The target is a DUF3597 family protein from a Verrucomicrobiae bacterium.

Target sequence: MSSLHEALLEIIMTVAAPAEGGDAAPDVDAALDALVAEKGIPCEWRISIIDLLHLFDLDRTWETRLKMAKELGMTKDEIDSKGSAEINLWLLRQIFDRIVERGGKLEATLPV

Starting minibinder: MEFFELFSEKERKLIRLMLEYLRGGNPSAKDLKEAFVAVLGYEDPDYGQWTPRDFVLVILLYAYGKILREKDPEKRRRALRILERYYKAFKR

Co-folded model of the target and the binder:
Amino acid sequence: MSSLHEALLEIIMTVAAPAEGGDAAPDVDAALDALVAEKGIPCEWRISIIDLLHLFDLDRTWETRLKMAKELGMTKDEIDSKGSAEINLWLLRQIFDRIVERGGKLEATLPV
Amino acid sequence: MEFFELFSEKERKLIRLMLEYLRGGNPSAKDLKEAFVAVLGYEDPDYGQWTPRDFVLVILLYAYGKILREKDPEKRRRALRILERYYKAFKR
Repeated sequence: MSSLHEALLEIIMTVAAPAEGGDAAPDVDAALDALVAEKGIPCEWRISIIDLLHLFDLDRTWETRLKMAKELGMTKDEIDSKGSAEINLWLLRQIFDRIVERGGKLEATLPV
Repeated sequence: MEFFELFSEKERKLIRLMLEYLRGGNPSAKDLKEAFVAVLGYEDPDYGQWTPRDFVLVILLYAYGKILREKDPEKRRRALRILERYYKAFKR
């Protein structure tokens, strides 16, 4: 069974998949911006893991975010020493890095 | 001068608060939150737990993303140089 972060990545790559007959790399920036416009919700998915999860109607509770952080290798000591803003941005970077690894075009690169 | 032209009036107010923080001032988390919510049009439930430093970090990232979407490559490059200096000040 897929982990939480893998399920999220799979959905993102599916939504960003090129249209029929397309042969370009998935343009994730364009696809997510189009989805935001279609849904008509206020959404800053480039800076908010909560908004990214909300964009796909996924559970965005703190419990879910902590579970995802543990899946991705954040230790208990790291979790205990960080605030939610830091954990949220770390999660977002992990997802974005993996989108790029999967061949997605994404210019929403966070500075370290 | 040209840096602030990339941003709305609400975004400029937010950036001025961020700059106050970066220059050693003490803007409150409440003021930062209210200015950020005015820009975003909504309030993230986590904001109640954030420090001024947390807000400034996310505001820097918000500004970064907006600058990256600027179509004029010269305006983008100059604005990124300015933001990079702000980020270096933040990390001190």

All structures and binding outcomes here are computed predictions, not measurements.

## Design 1

The binder gets lysine in place of Asp46 and tyrosine in place of Leu61. Asp46, in a loop, salt-bridges target Arg65 and hydrogen-bonds to target Asn88, while Leu61, on helix 4, touches target Leu89, Leu110 and Pro111.

The pair is predicted to weaken binding greatly, and no reliable bound structure emerges. Lysine may repel Arg65, and tyrosine may crowd a nonpolar patch. The starting binder remains the current lead.

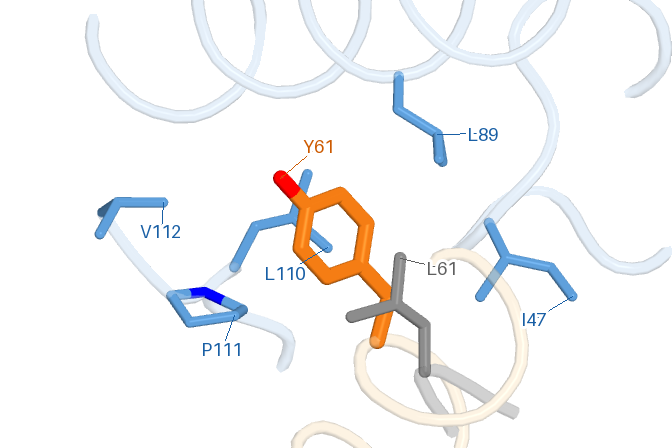
Tyrosine (orange) in place of binder Leu61 (gray), with target Leu89, Leu110 and Pro111 in blue. Each close-up shows one of several predicted models, with close polar atoms joined by dashes; the text counts only contacts that most of the models share.

## Design 2

Helix 4 takes phenylalanine in place of Leu57 and methionine in place of Tyr64. The originals rest against target Leu89 and Pro111, respectively.

This is expected to be a much weaker binder. Its placement is uncertain, but aromatic rings often stack well on proline, which methionine may not reproduce.

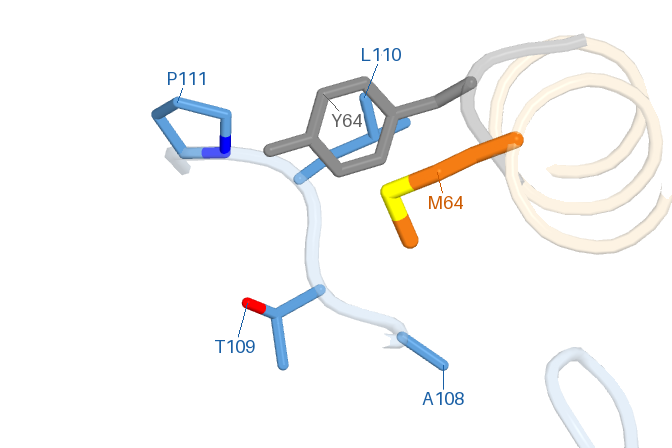
Methionine in place of binder Tyr64, near target Thr109 and Pro111.

## Design 3

Asparagine goes in place of Asp46, the partner of target Arg65, and phenylalanine in place of Tyr62, which meets target Glu44 and Ile47 from helix 4.

The combination is computed to be strongly unfavorable, with no dependable contacts to inspect. Both mutations roughly preserve shape, suggesting that the charge, the hydroxyl or both matter.

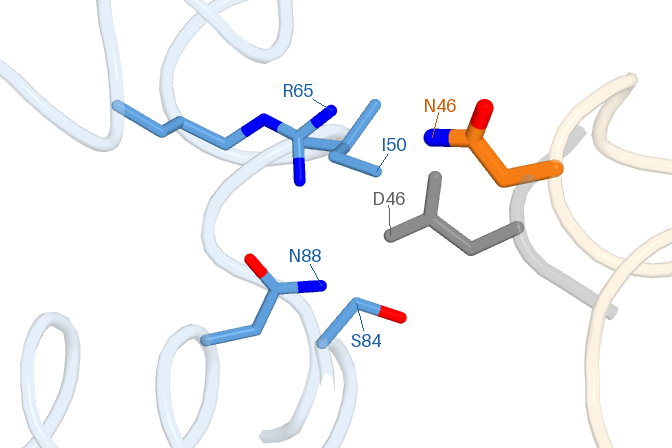
Asparagine in place of binder Asp46, with target Arg65 and Asn88.

## Design 4

Helix 4 receives methionine in place of both Val58 and Arg69. Val58 grazes target Ile47 and Leu89, and Arg69 lies near another positive charge, target Arg46.

Binding is predicted to weaken sharply. Removing a repulsion should help in principle, and without a trustworthy complex the result stays unexplained.

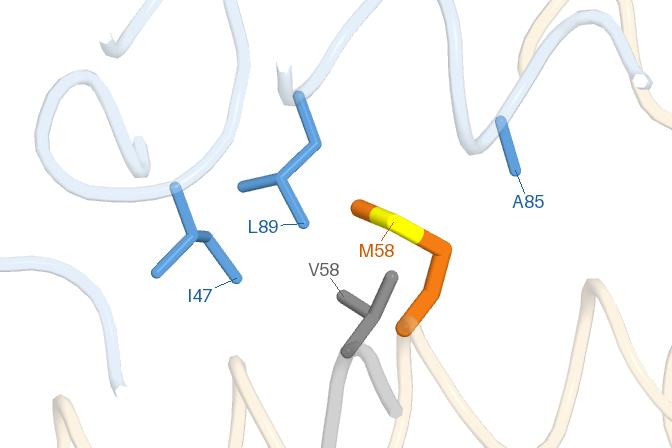
Methionine in place of binder Val58, beside target Ile47, Ala85 and Leu89.

## Design 5

This design has isoleucine in place of loop residue Trp50 and tyrosine in place of Asp54 on helix 4. Both originals touch target Ala85, and Trp50 hydrogen-bonds to target Ser84.

A much weaker binder is expected, with no settled docking position. One possible cause is that isoleucine's side chain cannot form hydrogen bonds.

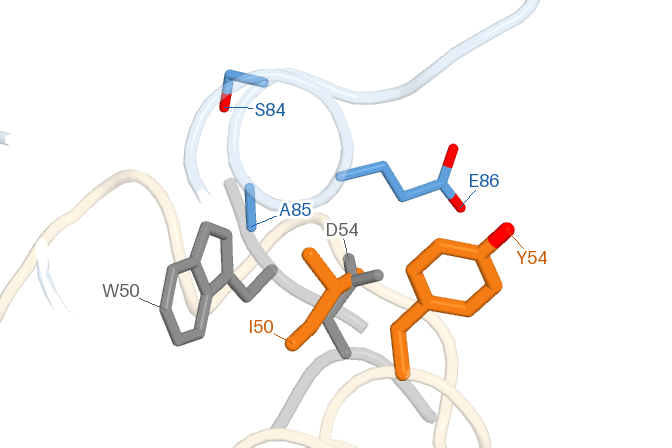
Isoleucine and tyrosine in place of binder Trp50 and Asp54, near target Ser84 and Ala85.

## Design 6

The loop takes serine in place of Asp46 and leucine in place of Trp50. Between them, the originals engage target Arg65, Asn88, Ser84 and Ala85.

These mutations are computed to be highly unfavorable. The binding geometry is unresolved, perhaps because two polar anchors go at once.

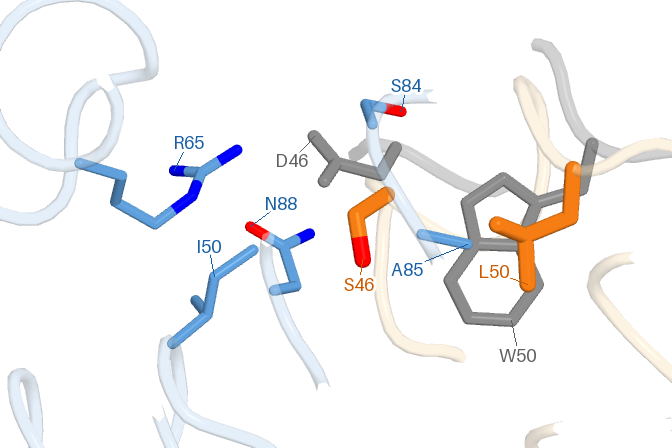
Serine and leucine in place of binder Asp46 and Trp50, with target Arg65 and Ser84.

## Design 7

Leucine goes in place of Tyr42, a loop residue that touches target Pro42 and hydrogen-bonds to target Asp51. Valine goes in place of Leu68, which skims target Glu107 and Thr109 from helix 4.

This is predicted to weaken binding severely, leaving no credible arrangement. Losing the tyrosine's ring and hydroxyl is a plausible cause, though not isolated.

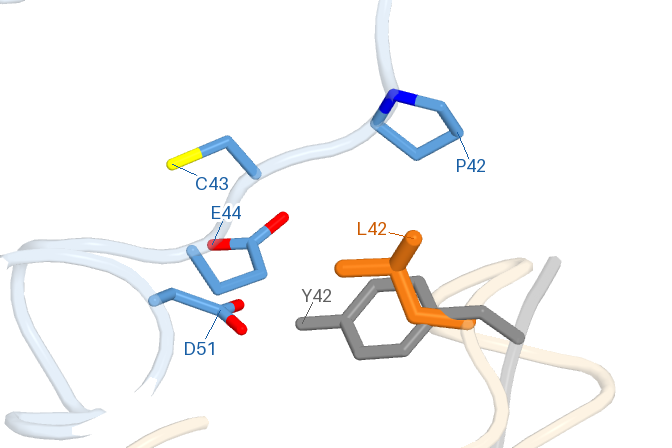
Leucine in place of binder Tyr42, near target Pro42 and Asp51.

## Design 8

The mutations are alanine in place of Asp54, which contacts target Ala85, and histidine in place of Tyr62, which contacts target Glu44 and Ile47.

The result is expected to be a far weaker binder and cannot be placed reliably. The smaller, more polar histidine may cover Ile47 poorly. No mutation has been kept so far.

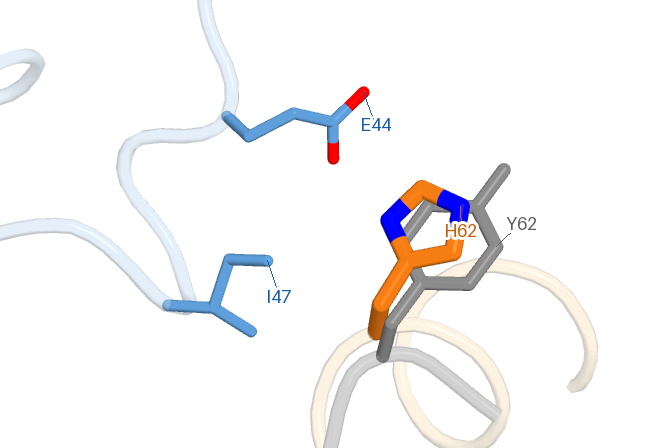
Histidine in place of binder Tyr62, beside target Glu44 and Ile47.

## Design 9

Helix 4 gets tyrosine in place of Gly65, which has no consistent target contact, and arginine in place of Leu68, which brushes target Glu107 and Thr109.

The pair is predicted to strengthen binding greatly, making this the current lead. Tyr65 lies against target Arg46, Ile47 and Leu110, while Arg68 only grazes target Glu107 and Ala108. Binder Asp46 gains a hydrogen bond to target Ser84, although binder Tyr62 and Tyr87 lose touch with target Glu44 and Pro111, respectively. The ring probably fills space that glycine leaves empty, but arginine may contribute too.

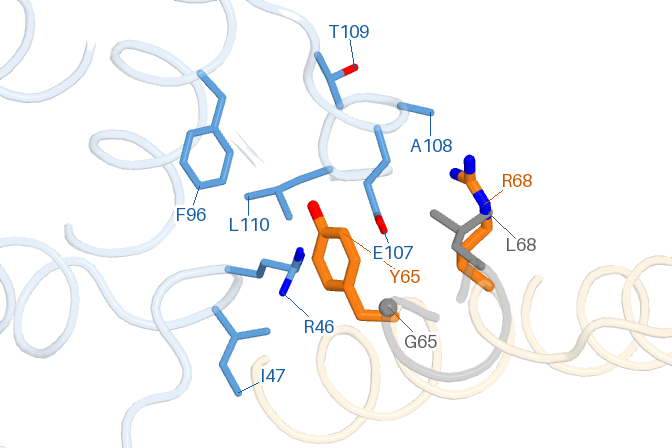
Tyrosine and arginine in place of binder Gly65 and Leu68, with target Arg46, Ile47, Glu107 and Leu110.

## Design 10

Tyrosine goes in place of Val58, which lightly touches target Ile47, Ala85 and Leu89. Phenylalanine goes in place of Tyr65, which covers target Arg46, Ile47 and Leu110.

This is computed to be favorable, and both mutations join the current lead. Tyr58 presses against target Ile47 and Ala85 and hydrogen-bonds to the target backbone at Ala85 and Leu89. Phe65 keeps its predecessor's partners, and binder Tyr62 regains target Glu44. The new hydrogen bonds are a likely explanation, though neither mutation is tested alone.

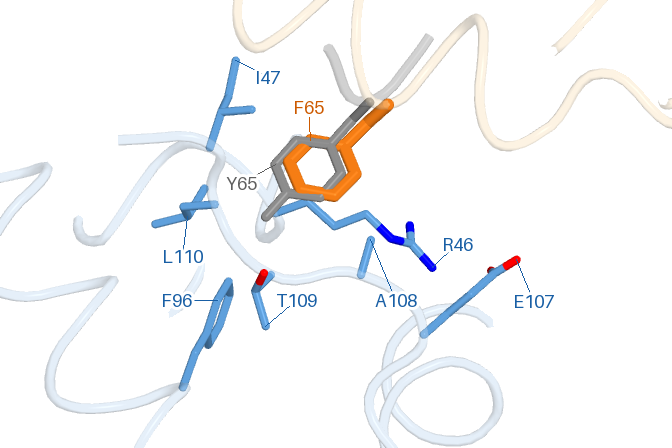
Phenylalanine in place of binder Tyr65, among target Arg46, Ile47 and Leu110.

## Design 11

Next come lysine in place of Tyr58, which bonds to the target backbone, and isoleucine in place of Leu61, which touches target Ile47, Leu89 and Pro111.

A much weaker binder is expected, so neither is kept. Ile61 holds the same partners, while Lys58 bonds to the backbone of target Ile47 instead of Ala85 and Leu89. A flexible, charged chain probably suits this largely nonpolar site less well than a ring.

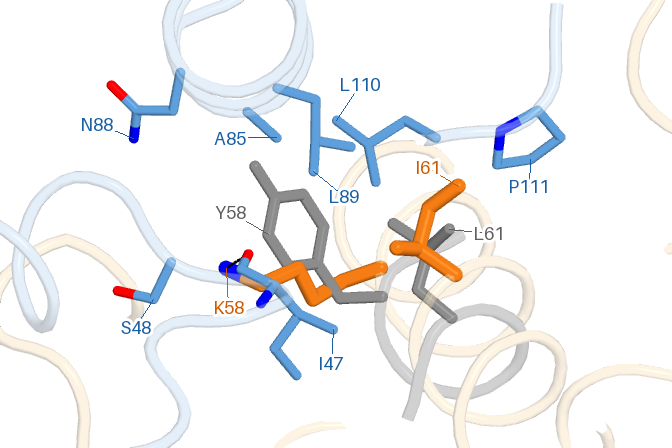
Lysine and isoleucine in place of binder Tyr58 and Leu61, with target Ile47, Ala85 and Leu89.

## Design 12

The binder takes glutamate in place of Asp54 and proline in place of Tyr58. Both originals touch target Ala85, and Tyr58 also reaches target Ile47 and Leu89.

The change is predicted to weaken binding, and the current lead stands. Glu54 still meets Ala85, but Pro58 contacts only Leu89. The lost hydrogen bonds, and perhaps helix strain from proline, may outweigh a new salt bridge between binder Arg69 and target Glu107.

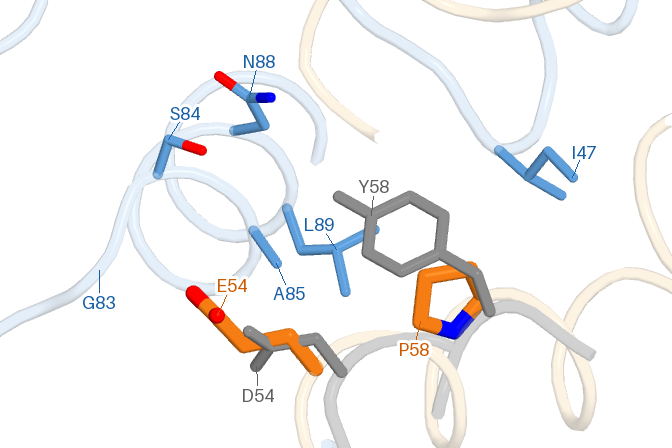
Glutamate and proline in place of binder Asp54 and Tyr58, near target Ala85 and Leu89.

## Design 13

Serine goes in place of Trp50, the partner of target Ser84 and Ala85, and tyrosine in place of Leu57, which leans on target Leu89.

The pair is computed to be very unfavorable and is dropped. Tyr57 retains Leu89, but Ser50 hardly reaches Ala85. Binder Gln49 now bonds to Ser84, which probably cannot make up for tryptophan's broad surface.

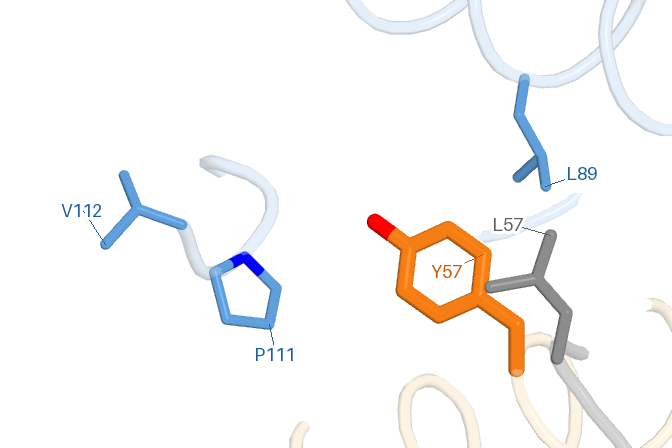
Tyrosine in place of binder Leu57, with target Leu89, Pro111 and Val112.

## Design 14

Here the binder has isoleucine in place of Asp44, a loop residue skimming target Ser48 and Ile50, and methionine in place of Leu57, beside target Leu89.

Binding is predicted to weaken greatly, leaving the current lead unchanged. Ile44 stays peripheral, and Met57 adds target Ala85 and Glu86. Binder Tyr62 loses target Glu44 and Ile47, hinting at a shifted fit, but the mutated residues' own contacts do not explain the drop.

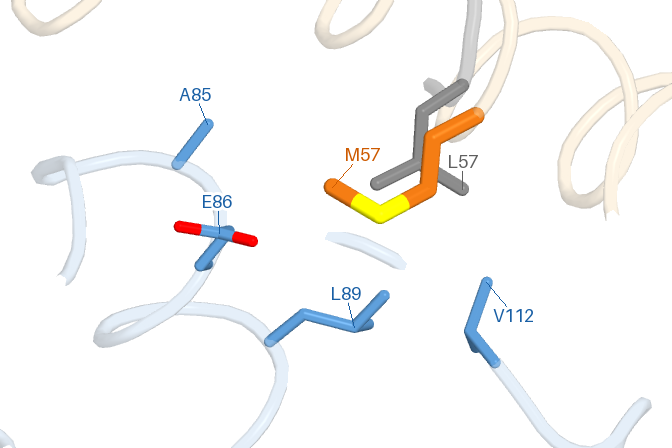
Methionine in place of binder Leu57, near target Ala85, Glu86 and Leu89.

## Design 15

Threonine goes in place of loop residue Gly41, which just reaches target Pro42, and leucine in place of Phe65, which covers target Arg46, Ile47 and Leu110.

This is expected to be a far weaker binder and is set aside. Thr41 contacts Pro42 while binder Tyr42 loses it, and Leu65 trades target Leu110 for Thr109. Either a displaced loop or the missing ring could be responsible.

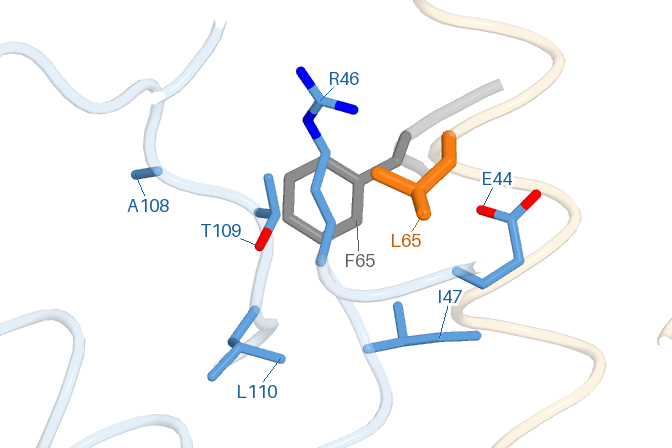
Leucine in place of binder Phe65, with target Arg46, Ile47, Thr109 and Leu110.

## Design 16

The mutations are phenylalanine in place of Trp50, which engages target Ser84 and Ala85, and arginine in place of Tyr62, which touches target Glu44 and Ile47.

Together they are computed to be unfavorable. Arg62 keeps both neighbors and salt-bridges Glu44, while Phe50 retains only Ala85. Binder Asp46 also loses its bond to Ser84, and binder Tyr58 its bonds to the target backbone. These losses probably outweigh the new charge pair.

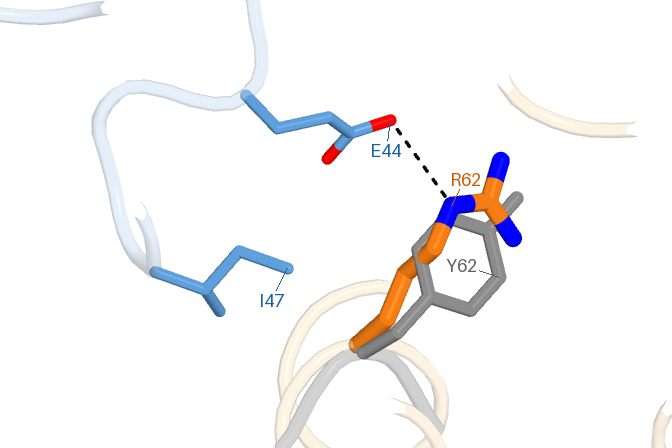
Arginine in place of binder Tyr62, beside target Glu44 and Ile47.

## What the predictions favor

Design 10 is the best overall and is expected to be a much stronger binder than the start. It carries tyrosine in place of Val58, phenylalanine in place of Gly65 and arginine in place of Leu68.

Final sequence: MEFFELFSEKERKLIRLMLEYLRGGNPSAKDLKEAFVAVLGYEDPDYGQWTPRDFVLYILLYAYFKIRREKDPEKRRRALRILERYYKAFKR

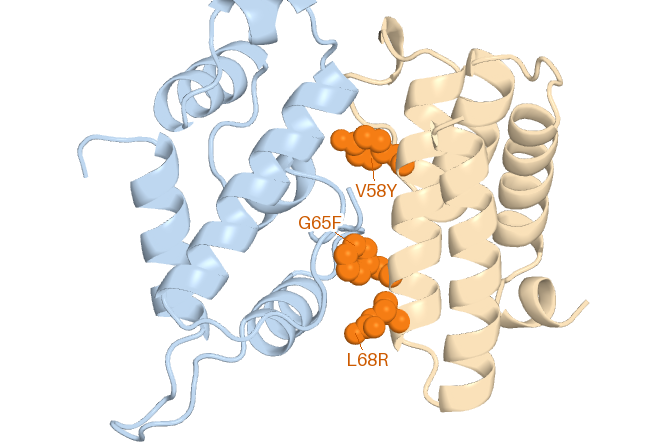
The final complex, with the target pale blue, the binder pale orange and the mutated side chains as orange spheres.

The predictions favor a helix that covers the target's nonpolar Ile47, Leu89, Leu110 and Pro111. On the binder, that means an aromatic ring at 65, a tyrosine at 58 reaching the target backbone, leucines at 57 and 61, and tyrosines at 62 and 64. The neighboring loop supplies polar anchors: Tyr42 for target Asp51, negatively charged Asp46 for target Arg65, and Trp50 for target Ser84.

Because the mutations come in pairs, individual preferences remain inferences. Still, the predictions argue against removing those anchors, putting lysine or proline at 58, or swapping either leucine for a ring. A new salt bridge does not appear to repay lost packing and hydrogen bonds.